# Reviewing minibinder designs against an ester cyclase

A single tryptophan stands out in the binding site of this ester cyclase from the Terrabacteria group, on a surface formed mostly by strands. The binder is a helical miniprotein of 89 residues. All structures and binding outcomes here are computed predictions, and none comes from an assay.

Target sequence: MAGEGNVATVERSIELINRGEVEAAVDVLFARDAVDHDPAPGQGPGRPGFLAFFQGLTTGFPDLRMRPRLVTANEDHVSVAFTVSGTHTGPFLDAPPTGRAFRVSGVEVFRFADGRVAERWGLTDDMGILVQLGLVDPPH

Starting binder: MSEEARRARARKLVKLAAFLYAYDRARFTEEELRAIIRVLFEAYGVSPDDEDYRRRVKELVRAILEVGERELGFRFSPRQRRVLEELAR

Computed backbone of the complex, before any changes:
């Protein structure tokens, strides 16, 4: 029912991201005024903010791959546990490409309204990315 | 541990607590919530392959409850507390 449609929308957006079609992915998934409760540093509001974020990711990591590990849903929420990987062959966070790869885990929670994401919460191992790329020292 | 590293860890813990609070509103089953929380622990850098995994999970659960309730004012539901405490056993 509604949860199944929302899951399909999330899965479609992941397929589009994995093909490098980030504008299409963001248009399919996010409402124009979607709220990100866990924005990346410097992320602007709404759908344009999400677009800029994914454009930055795919510029730094043209082979970016998101792989769902577990998808759960109720009537209006979808959560996705995933791994994400990529190779640092483009510029990322003002760092020149290191040529190193990363692979980390994360979770996204989406609240849907009218077939699109209205609110997003997320936690990705951002420190793990930076450590694996050699851009920071391990925290311990 | 540097002060900067300590603050970064605290910020991740705060996000994890807030994330678990959002899950309660989503009304997932306890089994689904446990599965998601295990992946959240991996994203926090605590892997089931770690030799000291059980100890680290216990520490994380205690820290989530302490930070969430005492510092952030979150009211974890009985379901959420039960799931967290079960993971820490």
């Amino acid at each position: 029912m509604a949860g199944e449609g929302n899951v399909a929308t999330v899965e479609r957006s992941i397929e589009l991201i994995n093909r490098g079609e980030v504008e299409a992915a963001v248009d399919v998934l996010f409402a124009r005024d979607a709220v990100d409760h866990d924005p990346a540093p410097g992320q602007g509001p709404g759908r344009p903010g999400f677009l800029a974020f994914f454009q930055g990711l795919t510029t730094g990591f043209p082979d970016l791959r998101m792989r769902p590990r577990l998808v759960t849903a109720n009537e209006d929420h979808v959560s996705v546990a995933f791994t994400v990987s990529g190779t640092h062959t483009g510029p990322f966070l003002d760092a020149p490409p290191t040529g190193r790869a990363f692979r980390v885990s994360g979770v996204e929670v989406f609240r849907f309204a009218d077939g699109r994401v209205a609110e997003r919460w997320g936690l990705t191992d951002d420190m793990g990315i930076l450590v694996q790329l050699g851009l920071v020292d391990p925290p311990h | 541990m540097s002060e900067e590293a300590r603050r970064a860890r605290a910020r991740k813990l705060v996000k994890l607590a807030a994330f678990l609070y959002a899950y309660d509103r989503a009304r997932f089953t306890e089994e689904e919530l446990r599965a998601i929380i295990r992946v959240l622990f991996e994203a926090y850098g605590v892997s089931p392959d770690d030799e000291d995994y059980r100890r680290r999970v216990k520490e994380l659960v205690r820290a989530i409850l302490e930070v969430g309730e005492r510092e952030l004012g979150f009211r974890f539901s009985p379901r959420q507390r039960r799931v967290l405490e079960e993971l820490a056993r």

The starting binder, which is the first lead, cannot be placed reliably on the target. Each design adds substitutions to the current lead and is compared with it.

## 1. L40I and E42T

With L40I and E42T in binder helix 2, the design ranks lower. Both introduce beta-branched side chains, which helices tend to disfavor, but no dependable contacts are available to explain the result.

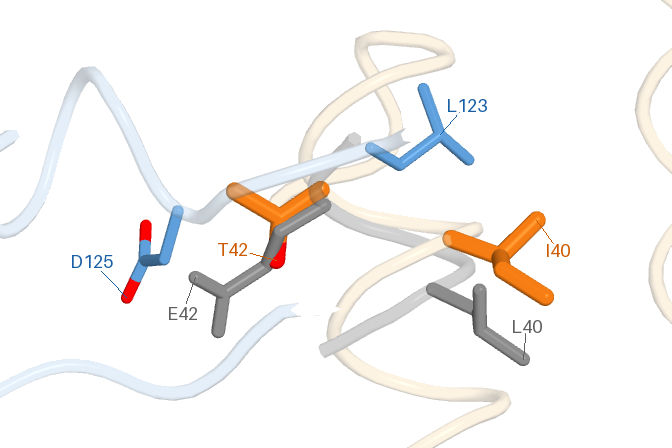
L40I and E42T near target Leu123 and Asp125, with the old binder overlaid on the new pose, old side chains gray, new ones orange and target residues blue. Each close-up shows one of several predicted models, with close polar atoms joined by dashes; the discussion ignores those that don't recur across predictions.

## 2. K15I and F28Q

Pairing K15I with F28Q is predicted to diminish binding. Binder helix 1 loses a charge and the following loop loses an aromatic ring. The binding mode stays uncertain, and so does the cause.

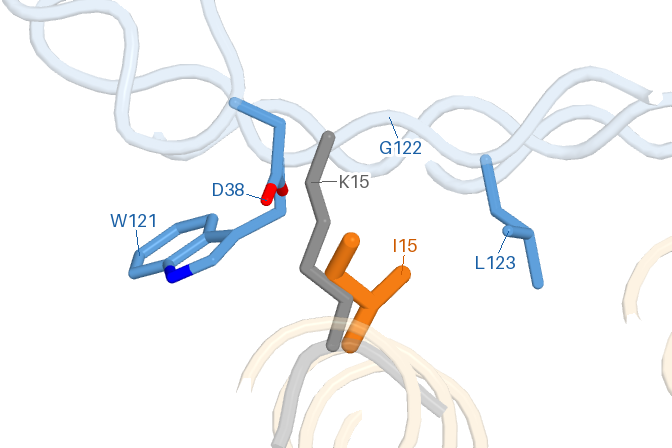
K15I near target Asp38, Trp121 and Leu123, with the old binder overlaid on the new pose.

## 3. K12M and K15G

K12M and K15G together rank lower than the start. They remove two positive charges from binder helix 1, and glycine may loosen the helix, though the model is too uncertain to say.

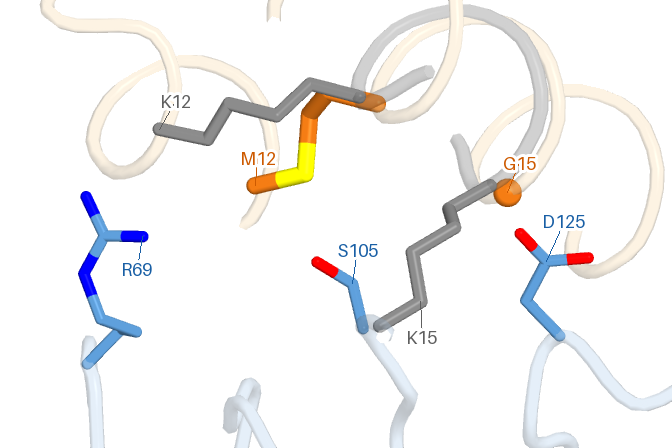
K12M and K15G near target Arg69, Ser105 and Asp125, with the old binder superimposed on the new pose.

## 4. L40K and E42K

The substitutions L40K and E42K are predicted to be damaging. Lysines replace a hydrophobic and an acidic side chain on binder helix 2, and no trustworthy interface emerges.

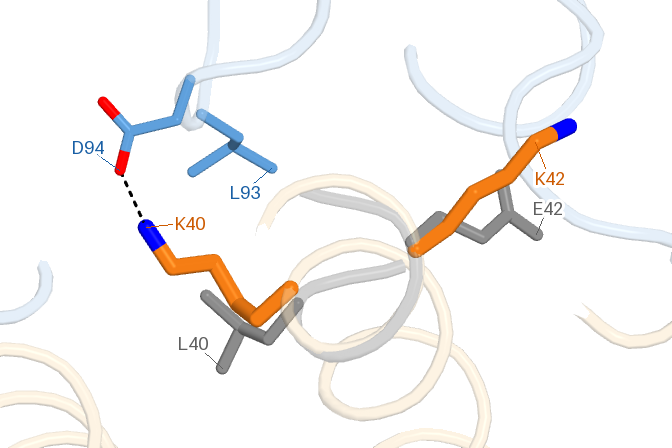
L40K and E42K near target Leu93 and Asp94, with the old binder superimposed on the new pose.

## 5. L40Y and E42W

The design carrying L40Y and E42W ranks lower. Large aromatics at these helix 2 positions leave the binder's placement unresolved, and the start remains the current lead.

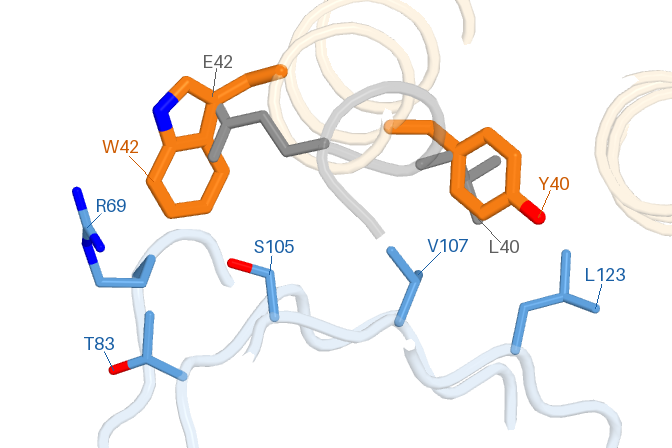
L40Y and E42W with target Arg69, Val107 and Leu123.

## 6. E32Q and V39A

E32Q and V39A are predicted to boost binding, and both carry forward. The binder now adopts a defined position. On its helix 2, Gln32 hydrogen-bonds to target Thr72 and the backbone of Ala73, while Ala39 just grazes target Ala81 and Val107. The smaller side chain may let the helix settle against the strands, but this design cannot separate the two effects.

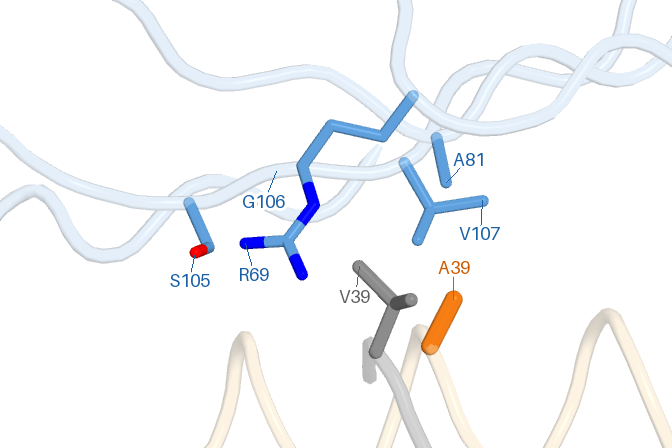
V39A with target Ala81, Gly106 and Val107.

## 7. K12N and F19W

Adding K12N and F19W to helix 1 gives a design that ranks lower. Binder Lys12 forms a salt bridge with target Asp125 and rests on Leu123, whereas Asn12 loses the bridge and only brushes the leucine.

Binder Phe19 covers target Val109, Trp121, Gly122 and Leu123. Trp19 gives up the last two and reaches Val107. Binder Leu16 picks up target Leu123, apparently without making up for the losses.

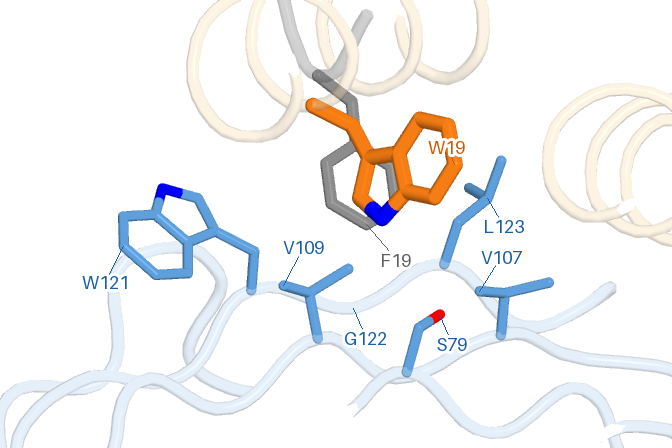
F19W with target Val107, Val109, Trp121 and Leu123.

## 8. A39L and E42W

A39L with E42W is predicted to diminish binding, and the placement becomes unreliable. Tryptophan cannot reproduce the salt bridge from binder Glu42 to target Arg69, and leucine may crowd the space over target Ala81 and Val107.

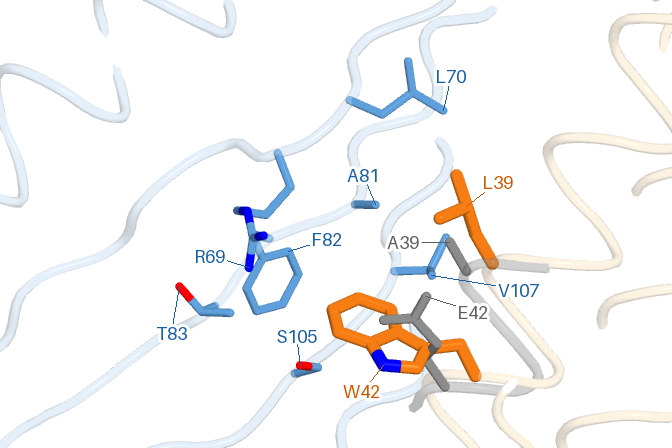
A39L and E42W with target Arg69, Ala81 and Val107.

## 9. I36V and L40R

With I36V and L40R, the design ranks far lower and has no dependable binding mode. In the current lead, binder Ile36 lies against target Thr72 and Ser79, and binder Leu40 against target Val107 and Leu123. Valine shortens the first side chain, while arginine probably brings a charge onto a hydrophobic patch.

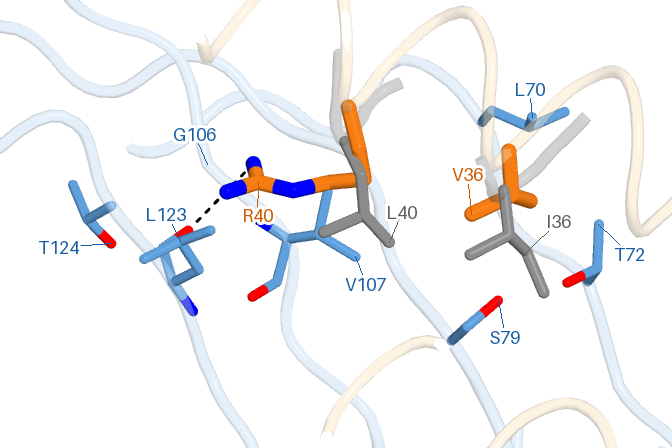
I36V and L40R with target Thr72, Ser79, Val107 and Leu123.

## 10. K12H and L40K

K12H and L40K are predicted to be severely damaging, leaving the binder's position in doubt. A mostly neutral histidine is a poor replacement for lysine opposite target Asp125. Binder Lys40 would also put a charge where leucine meets target Val107 and Leu123.

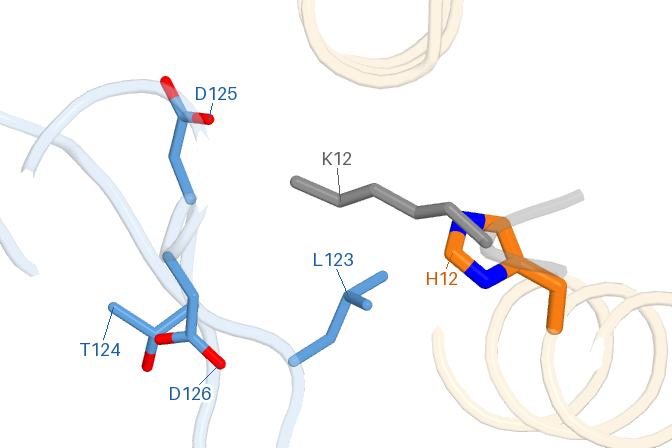
K12H with target Leu123, Asp125 and Asp126.

## 11. Q32E and A88R

The combination of Q32E and A88R ranks lower. Binder Glu32 still touches target Thr72 but loses the hydrogen bonds to it and to Ala73, plausibly because glutamate lacks glutamine's amide donor. Position 88, in binder helix 4, has no lasting contact with either side chain, although an indirect effect is possible.

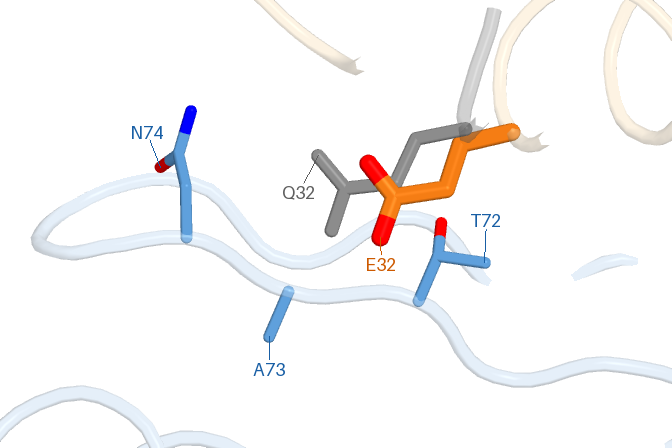
Q32E with target Thr72, Ala73 and Asn74.

## 12. K12D and F28Q

K12D and F28Q are predicted to diminish binding sharply, and the interface is no longer well defined. Binder Asp12 would face the like charge of target Asp125. Glutamine also removes the binder's Phe28 ring, which spans target Thr72, Ala73, Asn74 and His77. Either change could be costly.

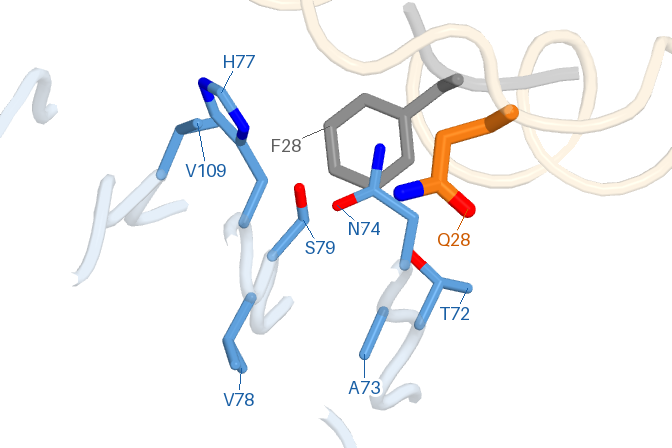
F28Q with target Thr72, Ala73, Asn74 and His77.

## 13. E42Y and A43F

Introducing E42Y and A43F makes the design rank far lower, with no reliable placement. Tyrosine removes the charge that pairs with target Arg69. Binder Ala43 sits directly over target Gly106, a close approach that probably leaves no room for a phenyl ring.

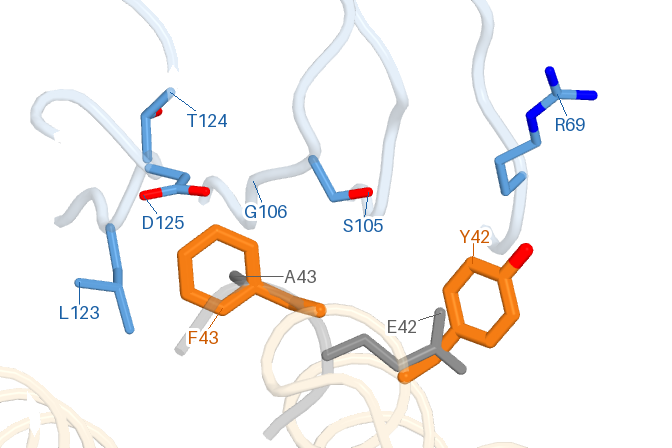
E42Y and A43F with target Arg69, Gly106 and Leu123.

## 14. R27G and L40A

R27G and L40A are predicted to be highly advantageous, and this design becomes the current lead. Binder Ala40 only skims target Val107 and Leu123, where leucine makes fuller contact. Loop position 27 grazes target Asn74 both before and after.

Binder Ala39 now presses on target Val107, but binder Lys12 loses target Leu123 and Asp125, and binder Tyr23 loses its hydrogen bond to target Ser79. These contacts do not explain so large a gain. Alanine may seat helix 2 more comfortably, or glycine may relax the loop.

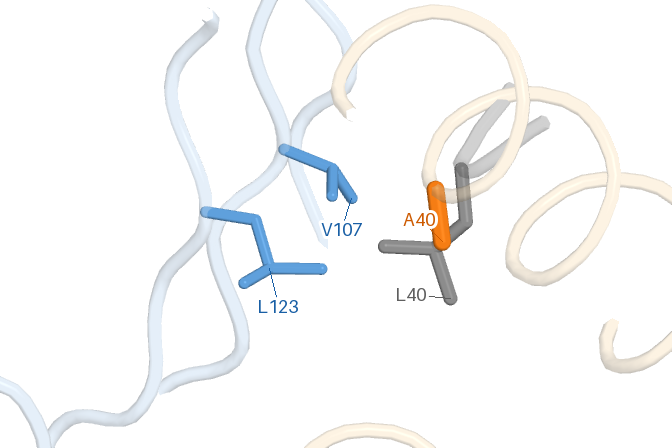
L40A with target Val107 and Leu123.

## 15. F19L and Y53A

F19L and Y53A are predicted to be tolerated, ranking about level with the current lead, and neither carries forward. Binder Phe19 reaches target Val107, Val109, Trp121, Gly122 and Leu123, while Leu19 keeps only Trp121. Position 53, in binder helix 3, makes no sustained contact.

Shifts elsewhere may balance out. Binder Lys12 and Leu16 gain target Leu123, and binder Phe28 gains target Thr72, while binder Ala39 and Ala43 lose target Val107 and Leu123, respectively.

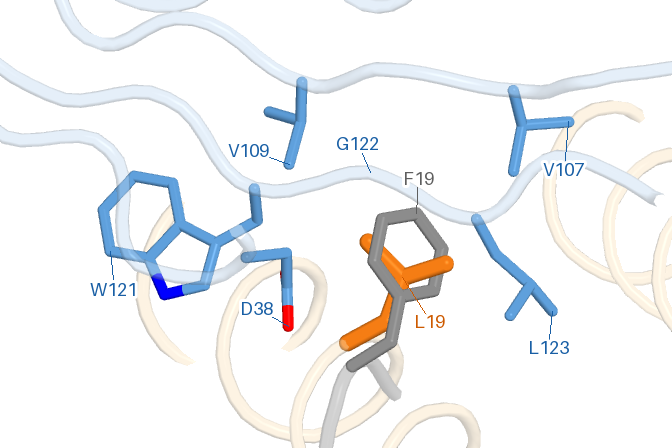
F19L with target Val107, Val109, Trp121 and Leu123.

## 16. A8R and F19V

With A8R and F19V in helix 1, the design ranks higher and takes over as the current lead. Binder Arg8 lies against target Met127 and Leu130, helical residues that alanine does not reach. Binder Val19 retains target Val107, Trp121 and Gly122 but releases Val109 and Leu123.

Nearby, binder Lys12 regains its salt bridge to target Asp125, and binder Lys15 and Leu16 meet target Asp38 and Leu123, respectively. Helix 2 gives up the hydrogen bond from Gln32 to target Thr72 and some packing through Ala39 and Ala43. Broader engagement of helix 1 may outweigh this, though neither substitution can be credited alone.

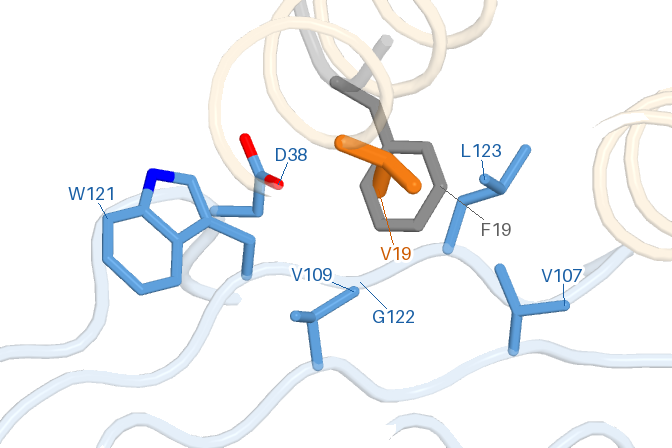
F19V with target Val107, Trp121 and Gly122.

## 17. V19Y and R25Y

V19Y and R25Y are predicted to diminish binding greatly. Binder Tyr19 keeps target Trp121 and hydrogen-bonds to His77, but leaves Val107 and Gly122. Binder Lys15 and Leu16 lose target Leu123, and binder Ala22 loses target Trp121, which suggests that the large polar ring displaces helix 1. Binder position 25 has no stable contact in either form.

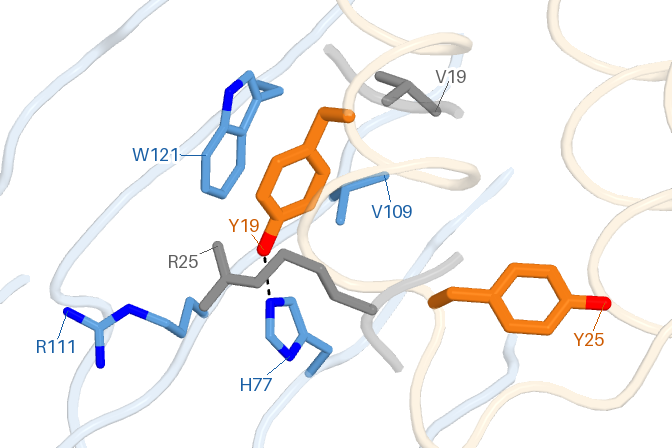
V19Y and R25Y near target His77, Val109 and Trp121, with the old binder overlaid on the new pose.

## What the predictions favor

Design 16 is the best overall, combining A8R, F19V, R27G, E32Q, V39A and L40A. It ranks far higher than the start, and its interface is predicted with confidence.

Final binder: MSEEARRRRARKLVKLAAVLYAYDRAGFTEEQLRAIIRAAFEAYGVSPDDEDYRRRVKELVRAILEVGERELGFRFSPRQRRVLEELAR

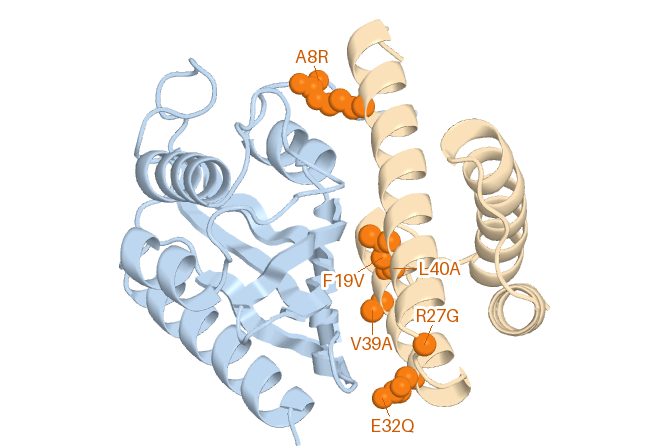
The final complex, with the target pale blue, the binder pale orange and side chains that differ from the start as orange spheres.

The predictions favor hydrophobic coverage of target Val107, Trp121 and Leu123, supplied by binder Leu16, Val19, Ala22 and Tyr44 together with alanines on helix 2. Small side chains appear to suit binder positions 39, 40 and 43. Position 19 accommodates valine, leucine or phenylalanine, while designs with tryptophan or tyrosine there rank lower.

Around this core, the favored design pairs binder Lys12 with target Asp125 and binder Glu42 with target Arg69, and extends its long Arg8 to target Met127 and Leu130. The binder's Phe28, Gln32 and Ile36 gather around target Thr72, and its Tyr23 hydrogen-bonds to target Ser79.

Because the substitutions come in pairs, each preference is an inference. With that caution, the predictions argue against a charge at binder position 40, bulk at 39 or 43, loss of the ring at 28, and removal of the complementary charges at 12 and 42.